Side-chain swaps in an antibody Fv directed at a Psychromonas Fis family transcriptional regulator

The target was a Fis family transcriptional regulator from Psychromonas: MRKNDKKLDNALRQTLTEVCEFALDHCEGYQWISHTVNYNNFPQSLRITCMFKDQQSADNEAQQGQLLQMIVNRLNSLSIQLKKPKQQICFESE

The starting Fv had these heavy (HC) and light (LC) chains, each numbered sequentially: VH: QVQLQESGPGLVKPSETLSLTCSVSGASASRMYVIWIRQPAGKGLEWIGRFDKDGTTAYNPSLRSRVTMSVDTSKNQFSLKLTSVTAADTAVYYCARFIRYESDPPIILYWGQGTLVTVSS VL: DIQMTQSPATLSASVGDRVSITCRASQSISSYLAWYQQKPGKAPKLLIYKASYLQSGVPSRFSGSGSGSEFTLTISSLQPDDFAIYYCQQDYSLPWTFGQGTKVEIK

Predicted complex (target, then binder):
Amino acid sequence: MRKNDKKLDNALRQTLTEVCEFALDHCEGYQWISHTVNYNNFPQSLRITCMFKDQQSADNEAQQGQLLQMIVNRLNSLSIQLKKPKQQICFESE
Amino acid sequence: QVQLQESGPGLVKPSETLSLTCSVSGASASRMYVIWIRQPAGKGLEWIGRFDKDGTTAYNPSLRSRVTMSVDTSKNQFSLKLTSVTAADTAVYYCARFIRYESDPPIILYWGQGTLVTVSS
Amino acid sequence: DIQMTQSPATLSASVGDRVSITCRASQSISSYLAWYQQKPGKAPKLLIYKASYLQSGVPSRFSGSGSGSEFTLTISSLQPDDFAIYYCQQDYSLPWTFGQGTKVEIK
Repeated sequence: MRKNDKKLDNALRQTLTEVCEFALDHCEGYQWISHTVNYNNFPQSLRITCMFKDQQSADNEAQQGQLLQMIVNRLNSLSIQLKKPKQQICFESE
Repeated sequence: QVQLQESGPGLVKPSETLSLTCSVSGASASRMYVIWIRQPAGKGLEWIGRFDKDGTTAYNPSLRSRVTMSVDTSKNQFSLKLTSVTAADTAVYYCARFIRYESDPPIILYWGQGTLVTVSS
Repeated sequence: DIQMTQSPATLSASVGDRVSITCRASQSISSYLAWYQQKPGKAPKLLIYKASYLQSGVPSRFSGSGSGSEFTLTISSLQPDDFAIYYCQQDYSLPWTFGQGTKVEIK
């Protein structure tokens, strides 16, 4: 991983850790968050996964949209604008 | 603004049960991952156990026969009980909130201030 | 249980020095290692997680490196606020275990 990509990846993790705190307090069934990214195709390749205890909880949050909007707002503060946020931010179950 | 605050007896006699509480403010205890860690004077840190959001517990094998963790959601409190204590159980006891980024490694974000428990006759 | 061994036990240094603390695991833990700072009478504070990721609010003079069984915490230019005890911790497997600590003190 290149030096600049590592700095960006660290900033993403720091920002998404704050999202984890929000999700724990506001999102029923929330478990954890992760991301995958290819920095040669950024930000189009960025995928953020929000993991939930069961699929019903994941679907409920996907419908409500509060966590999706929170993530979009936090990424915008890093000057990261997702073109297809509903495709790039996924709500799944374990 | 989640805050964790330990409280306990201060002094416990040998062979008795140590009981601690961790009071949570700013969040519901039912939505938290909590761990208990202790630190004997002048020594390192020892993980006691973990309480997951679903009520699942994992205990340090060295303490498992003597330790119980629980939550009282109506009081917004976590509890730790350690039975049959000896002088070796004298330590500062911490509760802490952790989060998970990815399926593994947890991140311990907030520690309580700790409460000293002394085991002495 | 995975044993975590830190070196040195005590490190005497001056403000402005570059210092490094080593942590060795008794088996491979991949990159599942955290570093904490603890000052007298206070709870530990997370500095680094997953070997090299800086926790929010931690000064950039702190950095972590390593994988497998050997890890290093580096402070590039020691400041007065950095005199403390440092602990490594593995979170690869239960039970989570900590190193015995490294005291960084004024020379």

All structures were modelled, and every effect on binding was a prediction drawn from them rather than a measurement.

The first trial, LC Y53→R in CDR-L2, had a strongly negative predicted effect. The tyrosine had lain against target helix residues N10 and R13 and hydrogen bonded to D9 and R13. With arginine, the Fv could not be placed reliably on the target. Losing the ring, and adding a positive charge where LC K50 already approached target R13, may both have contributed.

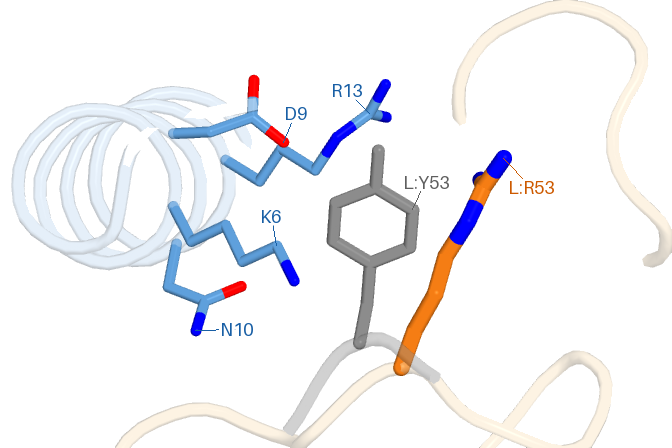
LC Y53→R is shown with the old side chain in gray, the new one in orange, and target K6, D9, N10 and R13 in blue. Dashes in these pictures mark polar contacts in a single prediction; some don't hold up in repeat predictions, and the text doesn't count them.

For HC E102→R in CDR-H3, the predicted effect was negative. The glutamate had formed a salt bridge with target R13 and rested against S34, while its backbone hydrogen bonded to that of I33 in a target strand. The variant gave no dependable binding geometry, but a long, positive side chain would plausibly have been repelled by target R13 or crowded the strand.

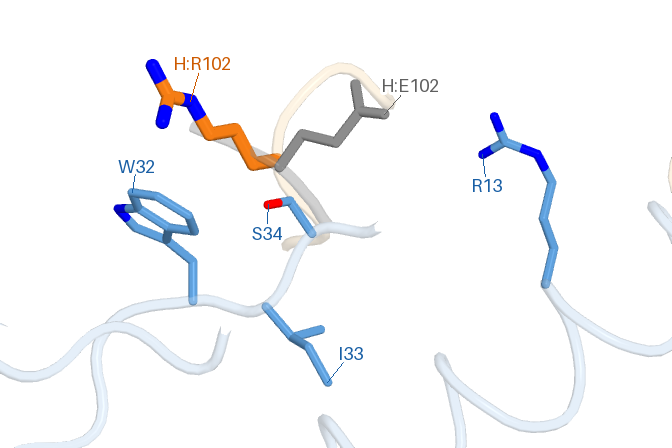
HC E102→R is shown beside target R13, W32, I33 and S34.

The swap HC R97→N, at the base of CDR-H3, was predicted to be strongly negative. The arginine had made a salt bridge with target D25, and the complex modelled without it was uncertain. Asparagine is shorter and neutral, so the position probably needed reach, positive charge or both to engage this acidic part of the helix.

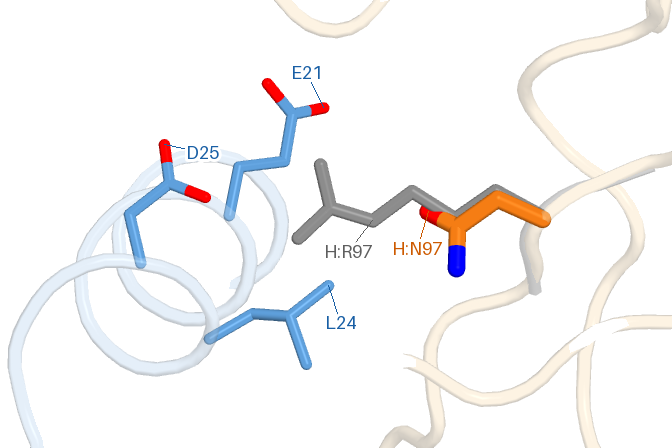
HC R97→N appears with target E21, L24 and D25.

A negative predicted effect followed HC I99→W in CDR-H3. The isoleucine had sat against T17 and C20 on the target helix, whereas no trustworthy arrangement emerged for tryptophan. The indole ring may have been too large for a space that suited a compact, branched side chain.

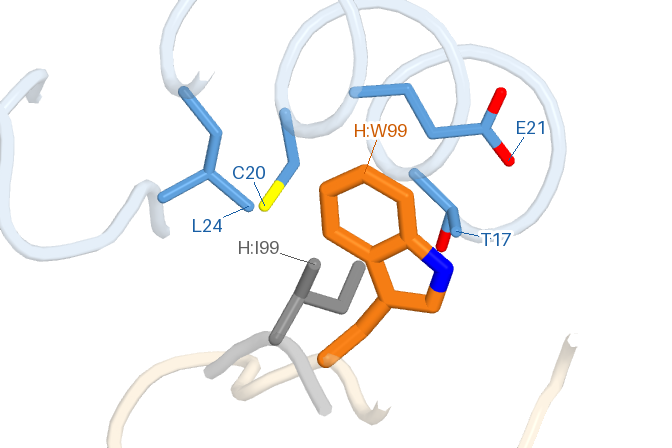
HC I99→W is drawn with target T17, C20, E21 and L24.

HC S103→D, also in CDR-H3, left predicted binding essentially unchanged. Aspartate leaned on target W32 as serine had, although HC I99 lost its contact with target C20. The added charge found no partner and seemed merely tolerated, and the swap was not kept.

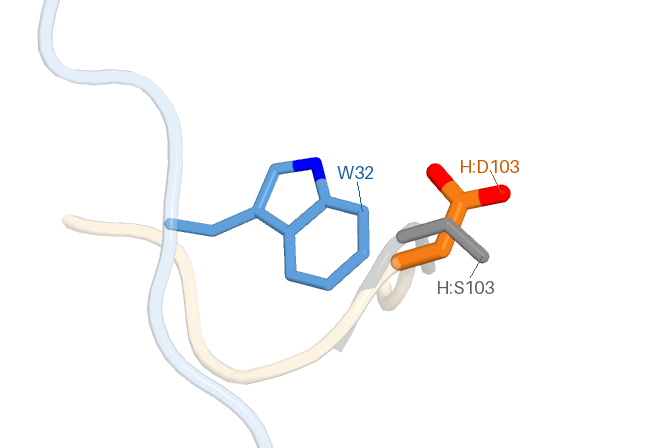
HC S103→D is shown next to target W32.

The next trial returned to CDR-L2 with LC Y53→D, and the predicted effect was strongly negative. Aspartate might in principle have paired with target R13, but it could not reproduce the ring's packing against N10 and R13, and it would have lain near the acidic D9. The binding mode was left unresolved. Since both charges fared badly here, the tyrosine's aromatic surface and hydroxyl were probably what mattered.

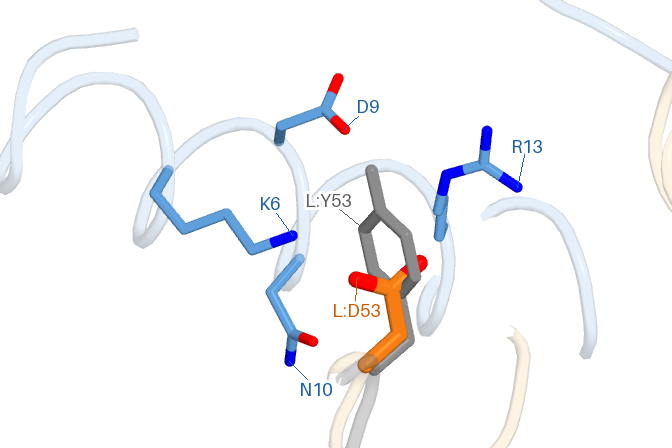
LC Y53→D is laid onto the earlier design's pose, with target K6, D9, N10 and R13.

The predicted effect of HC L109→S, near the end of CDR-H3, was neutral. Leucine had rested against target E21, and serine hydrogen bonded to it instead. HC R97 gained a salt bridge to target E21 and LC S56 a hydrogen bond to target E18, while HC Y110 lost its hold on E21 and HC R31 its packing against target D25. These changes apparently cancelled, and the starting design remained the current lead.

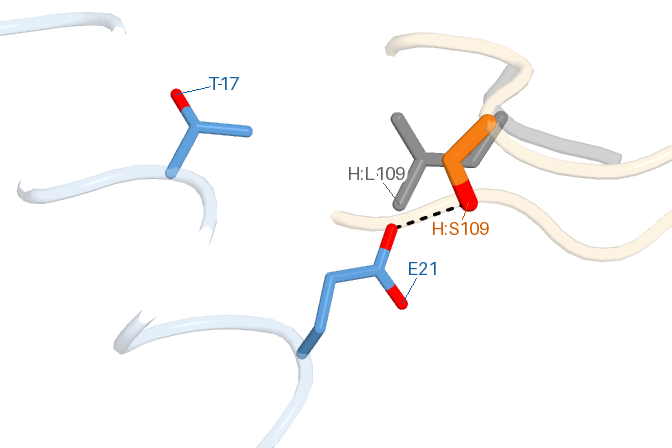
HC L109→S appears alongside target T17 and E21.

HC E102→G in CDR-H3 had a strongly positive predicted effect. Glycine gave up the salt bridge with target R13 and the packing against S34, retaining only the backbone hydrogen bond to I33, so the contacts alone did not explain the gain. One reading, consistent with the poor result for arginine, was that a long side chain of either charge hindered the loop, whereas glycine let it settle against the target strand. This variant became the current lead.

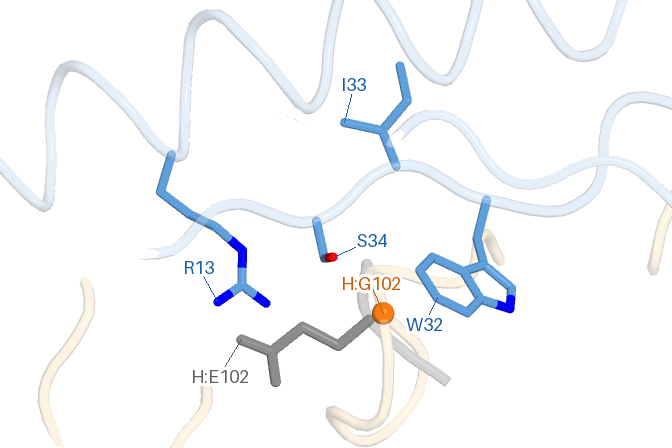
HC E102→G is drawn with target R13, W32, I33 and S34.

On that background, the neighbouring swap HC S103→G was predicted to be negative. The serine had no persistent target contact in the current lead, and glycine only grazed target W32, while HC I99 lost its packing against target C20 and E21. Because aspartate had been tolerated here earlier, the cost may have come from consecutive glycines making the loop too flexible.

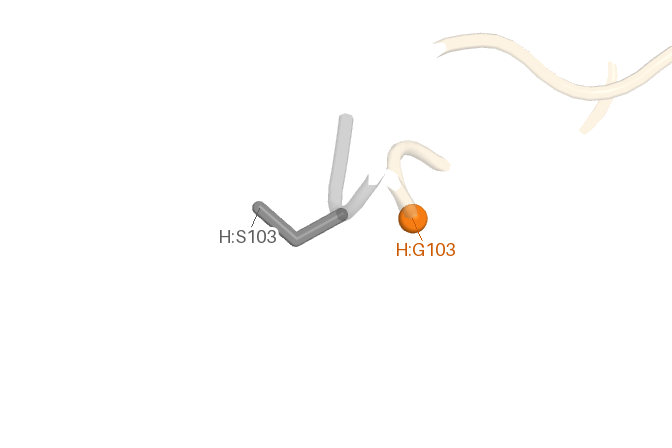
HC S103→G is shown with no target residue near enough to be drawn.

With HC Y101→A in CDR-H3, the predicted effect was strongly negative. The tyrosine had spanned target helix residues R13, L16 and C20 and strand residues I33, S34 and H35, and had hydrogen bonded to H35. A methyl group could fill little of that space, and no convincing complex was obtained, which suggested that the ring served as a central anchor.

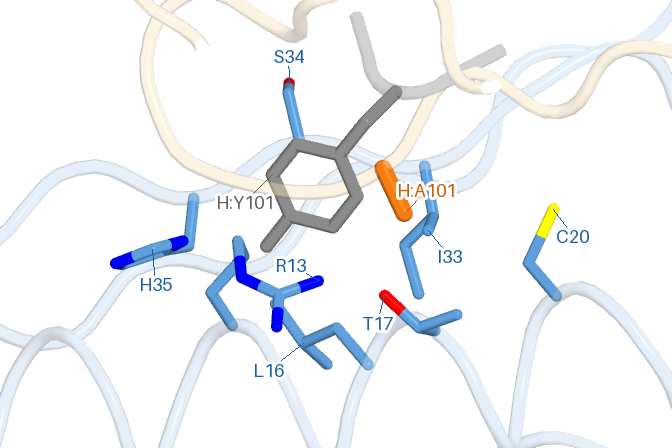
HC Y101→A is shown among target R13, L16, T17, C20, I33, S34 and H35.

The trial of HC I99→R in the same loop gave a negative predicted effect. Arginine kept the isoleucine's contacts with target C20 and E21, reached T17 and formed a salt bridge with E21, but the Fv shifted on the target. HC R31 exchanged its salt bridge with target E28 for simple packing and no longer lay against D25, and HC Y101 lost touch with target C20. New contacts from HC Y33 to target Q31 and from HC R97 to the backbone of target L24 evidently did not compensate. Together with the tryptophan result, this implied limited room at the position.

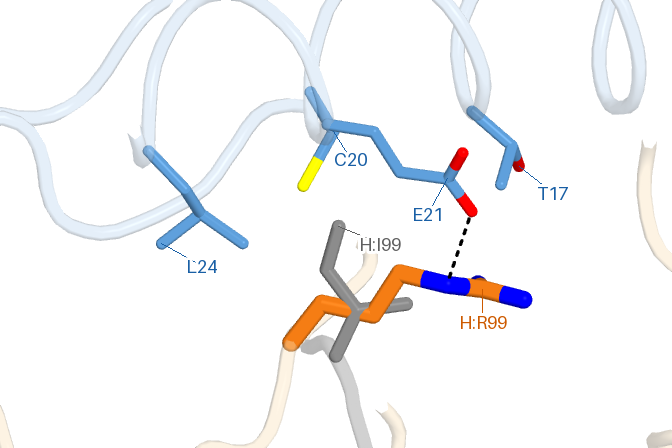
HC I99→R appears with target T17, C20, E21 and L24.

For LC S56→D in CDR-L2, the prediction was negative. Aspartate preserved the serine's contact with target Q14 but brought a negative charge close to target E18. That repulsion was the likely cost, and added packing between HC I99 and target L24 did not offset it.

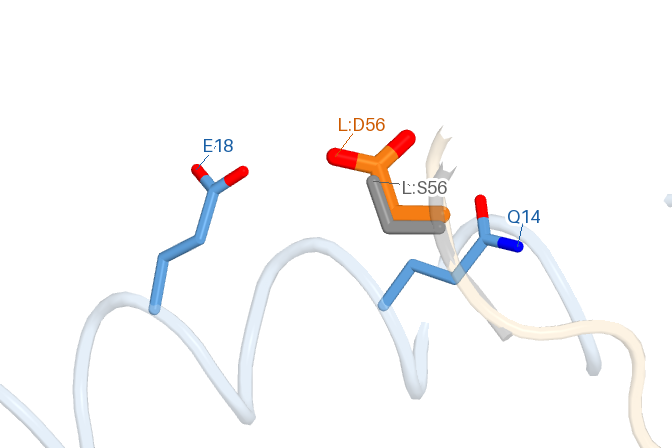
LC S56→D is drawn beside target Q14 and E18.

HC Y101→D in CDR-H3 produced a strongly negative predicted effect. The variant had no well-defined placement, and a short carboxylate was a poor substitute for a ring lying against hydrophobic target residues such as L16 and I33. As with alanine, the simplest explanation was the loss of the tyrosine's broad packing and its hydrogen bond to target H35.

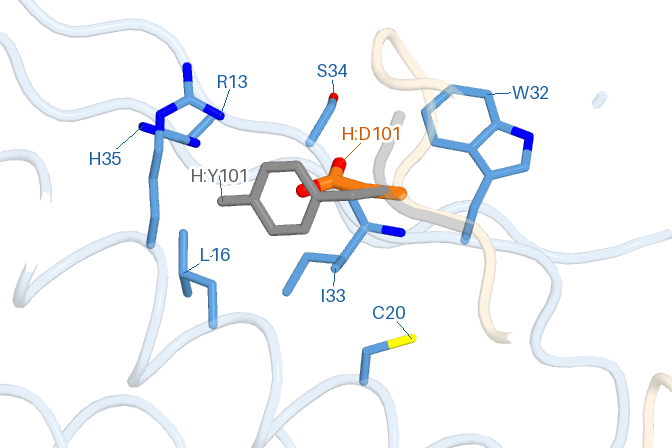
HC Y101→D is shown with target R13, L16, C20, W32, I33, S34 and H35.

The predicted effect of HC P105→E, further along CDR-H3, was positive. Proline had made no lasting contact with the target, whereas glutamate formed a salt bridge with R13, replacing the one made by HC D104. HC S103 gained packing against target W32 and LC Y53 against target D9, while HC I99 traded target E21 for T17 and HC Y101 lost target C20. The glutamate may have been a better placed partner for R13, although removing the proline could also have relaxed the loop. The swap joined HC G102 in the current lead.

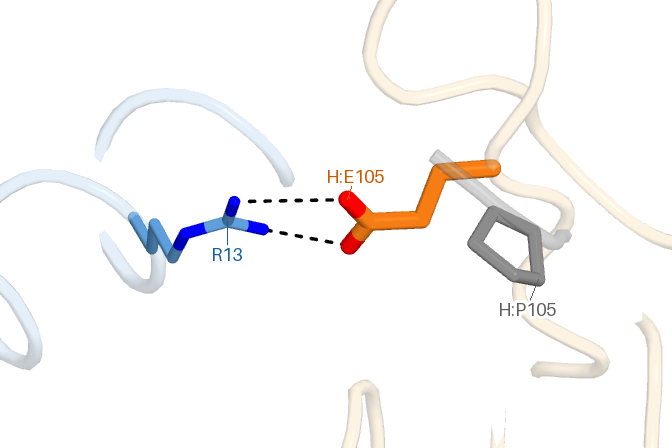
HC P105→E appears next to target R13.

HC M32→F in CDR-H1 made no appreciable difference to predicted binding. Neither methionine nor phenylalanine engaged the target consistently, which probably explained why exchanging one hydrophobic side chain for the other mattered so little. The swap was not carried forward.

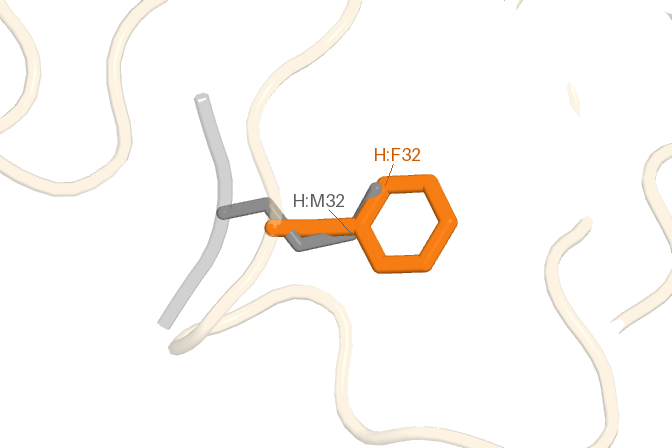
HC M32→F is shown without target residues, none being close enough to draw.

The best design overall carried HC E102→G and HC P105→E. Its predicted binding was far better than that of the starting Fv, and its interface was modelled with confidence.

Its sequence was: VH: QVQLQESGPGLVKPSETLSLTCSVSGASASRMYVIWIRQPAGKGLEWIGRFDKDGTTAYNPSLRSRVTMSVDTSKNQFSLKLTSVTAADTAVYYCARFIRYGSDEPIILYWGQGTLVTVSS VL: DIQMTQSPATLSASVGDRVSITCRASQSISSYLAWYQQKPGKAPKLLIYKASYLQSGVPSRFSGSGSGSEFTLTISSLQPDDFAIYYCQQDYSLPWTFGQGTKVEIK

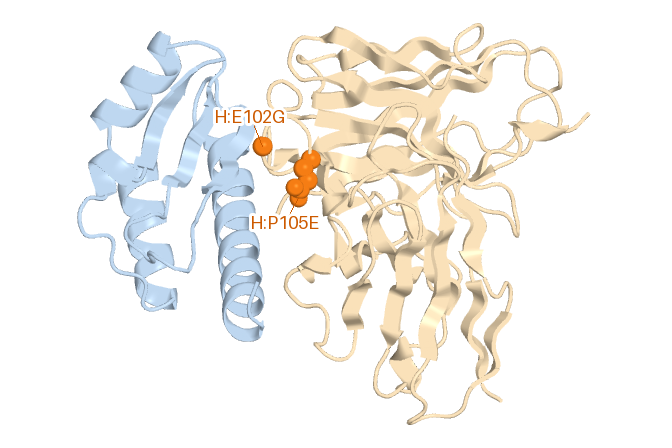
The whole final complex is shown with the target in pale blue, the binder in pale orange, and the side chains that differ from the start as orange spheres.

Taken together, the predictions favored an interface carried by CDR-H3 and CDR-L2. Its most sensitive positions were a tyrosine at HC 101 spanning the target's helix and strand, a tyrosine at LC 53 against target D9, N10 and R13, and an arginine at HC 97 paired with target D25. Around these, they favored a compact hydrophobic side chain at HC 99, glycine at HC 102 with its backbone bonded to target I33, and glutamate at HC 105 facing target R13. HC 32 and HC 109 tolerated the swaps tried there. The predictions weighed against replacing either tyrosine with a charged residue, shrinking HC 101, putting a short neutral residue at HC 97, or enlarging HC 99. They also disfavored a long charged side chain at HC 102, a second glycine at HC 103, and an acidic residue at LC 56 near target E18.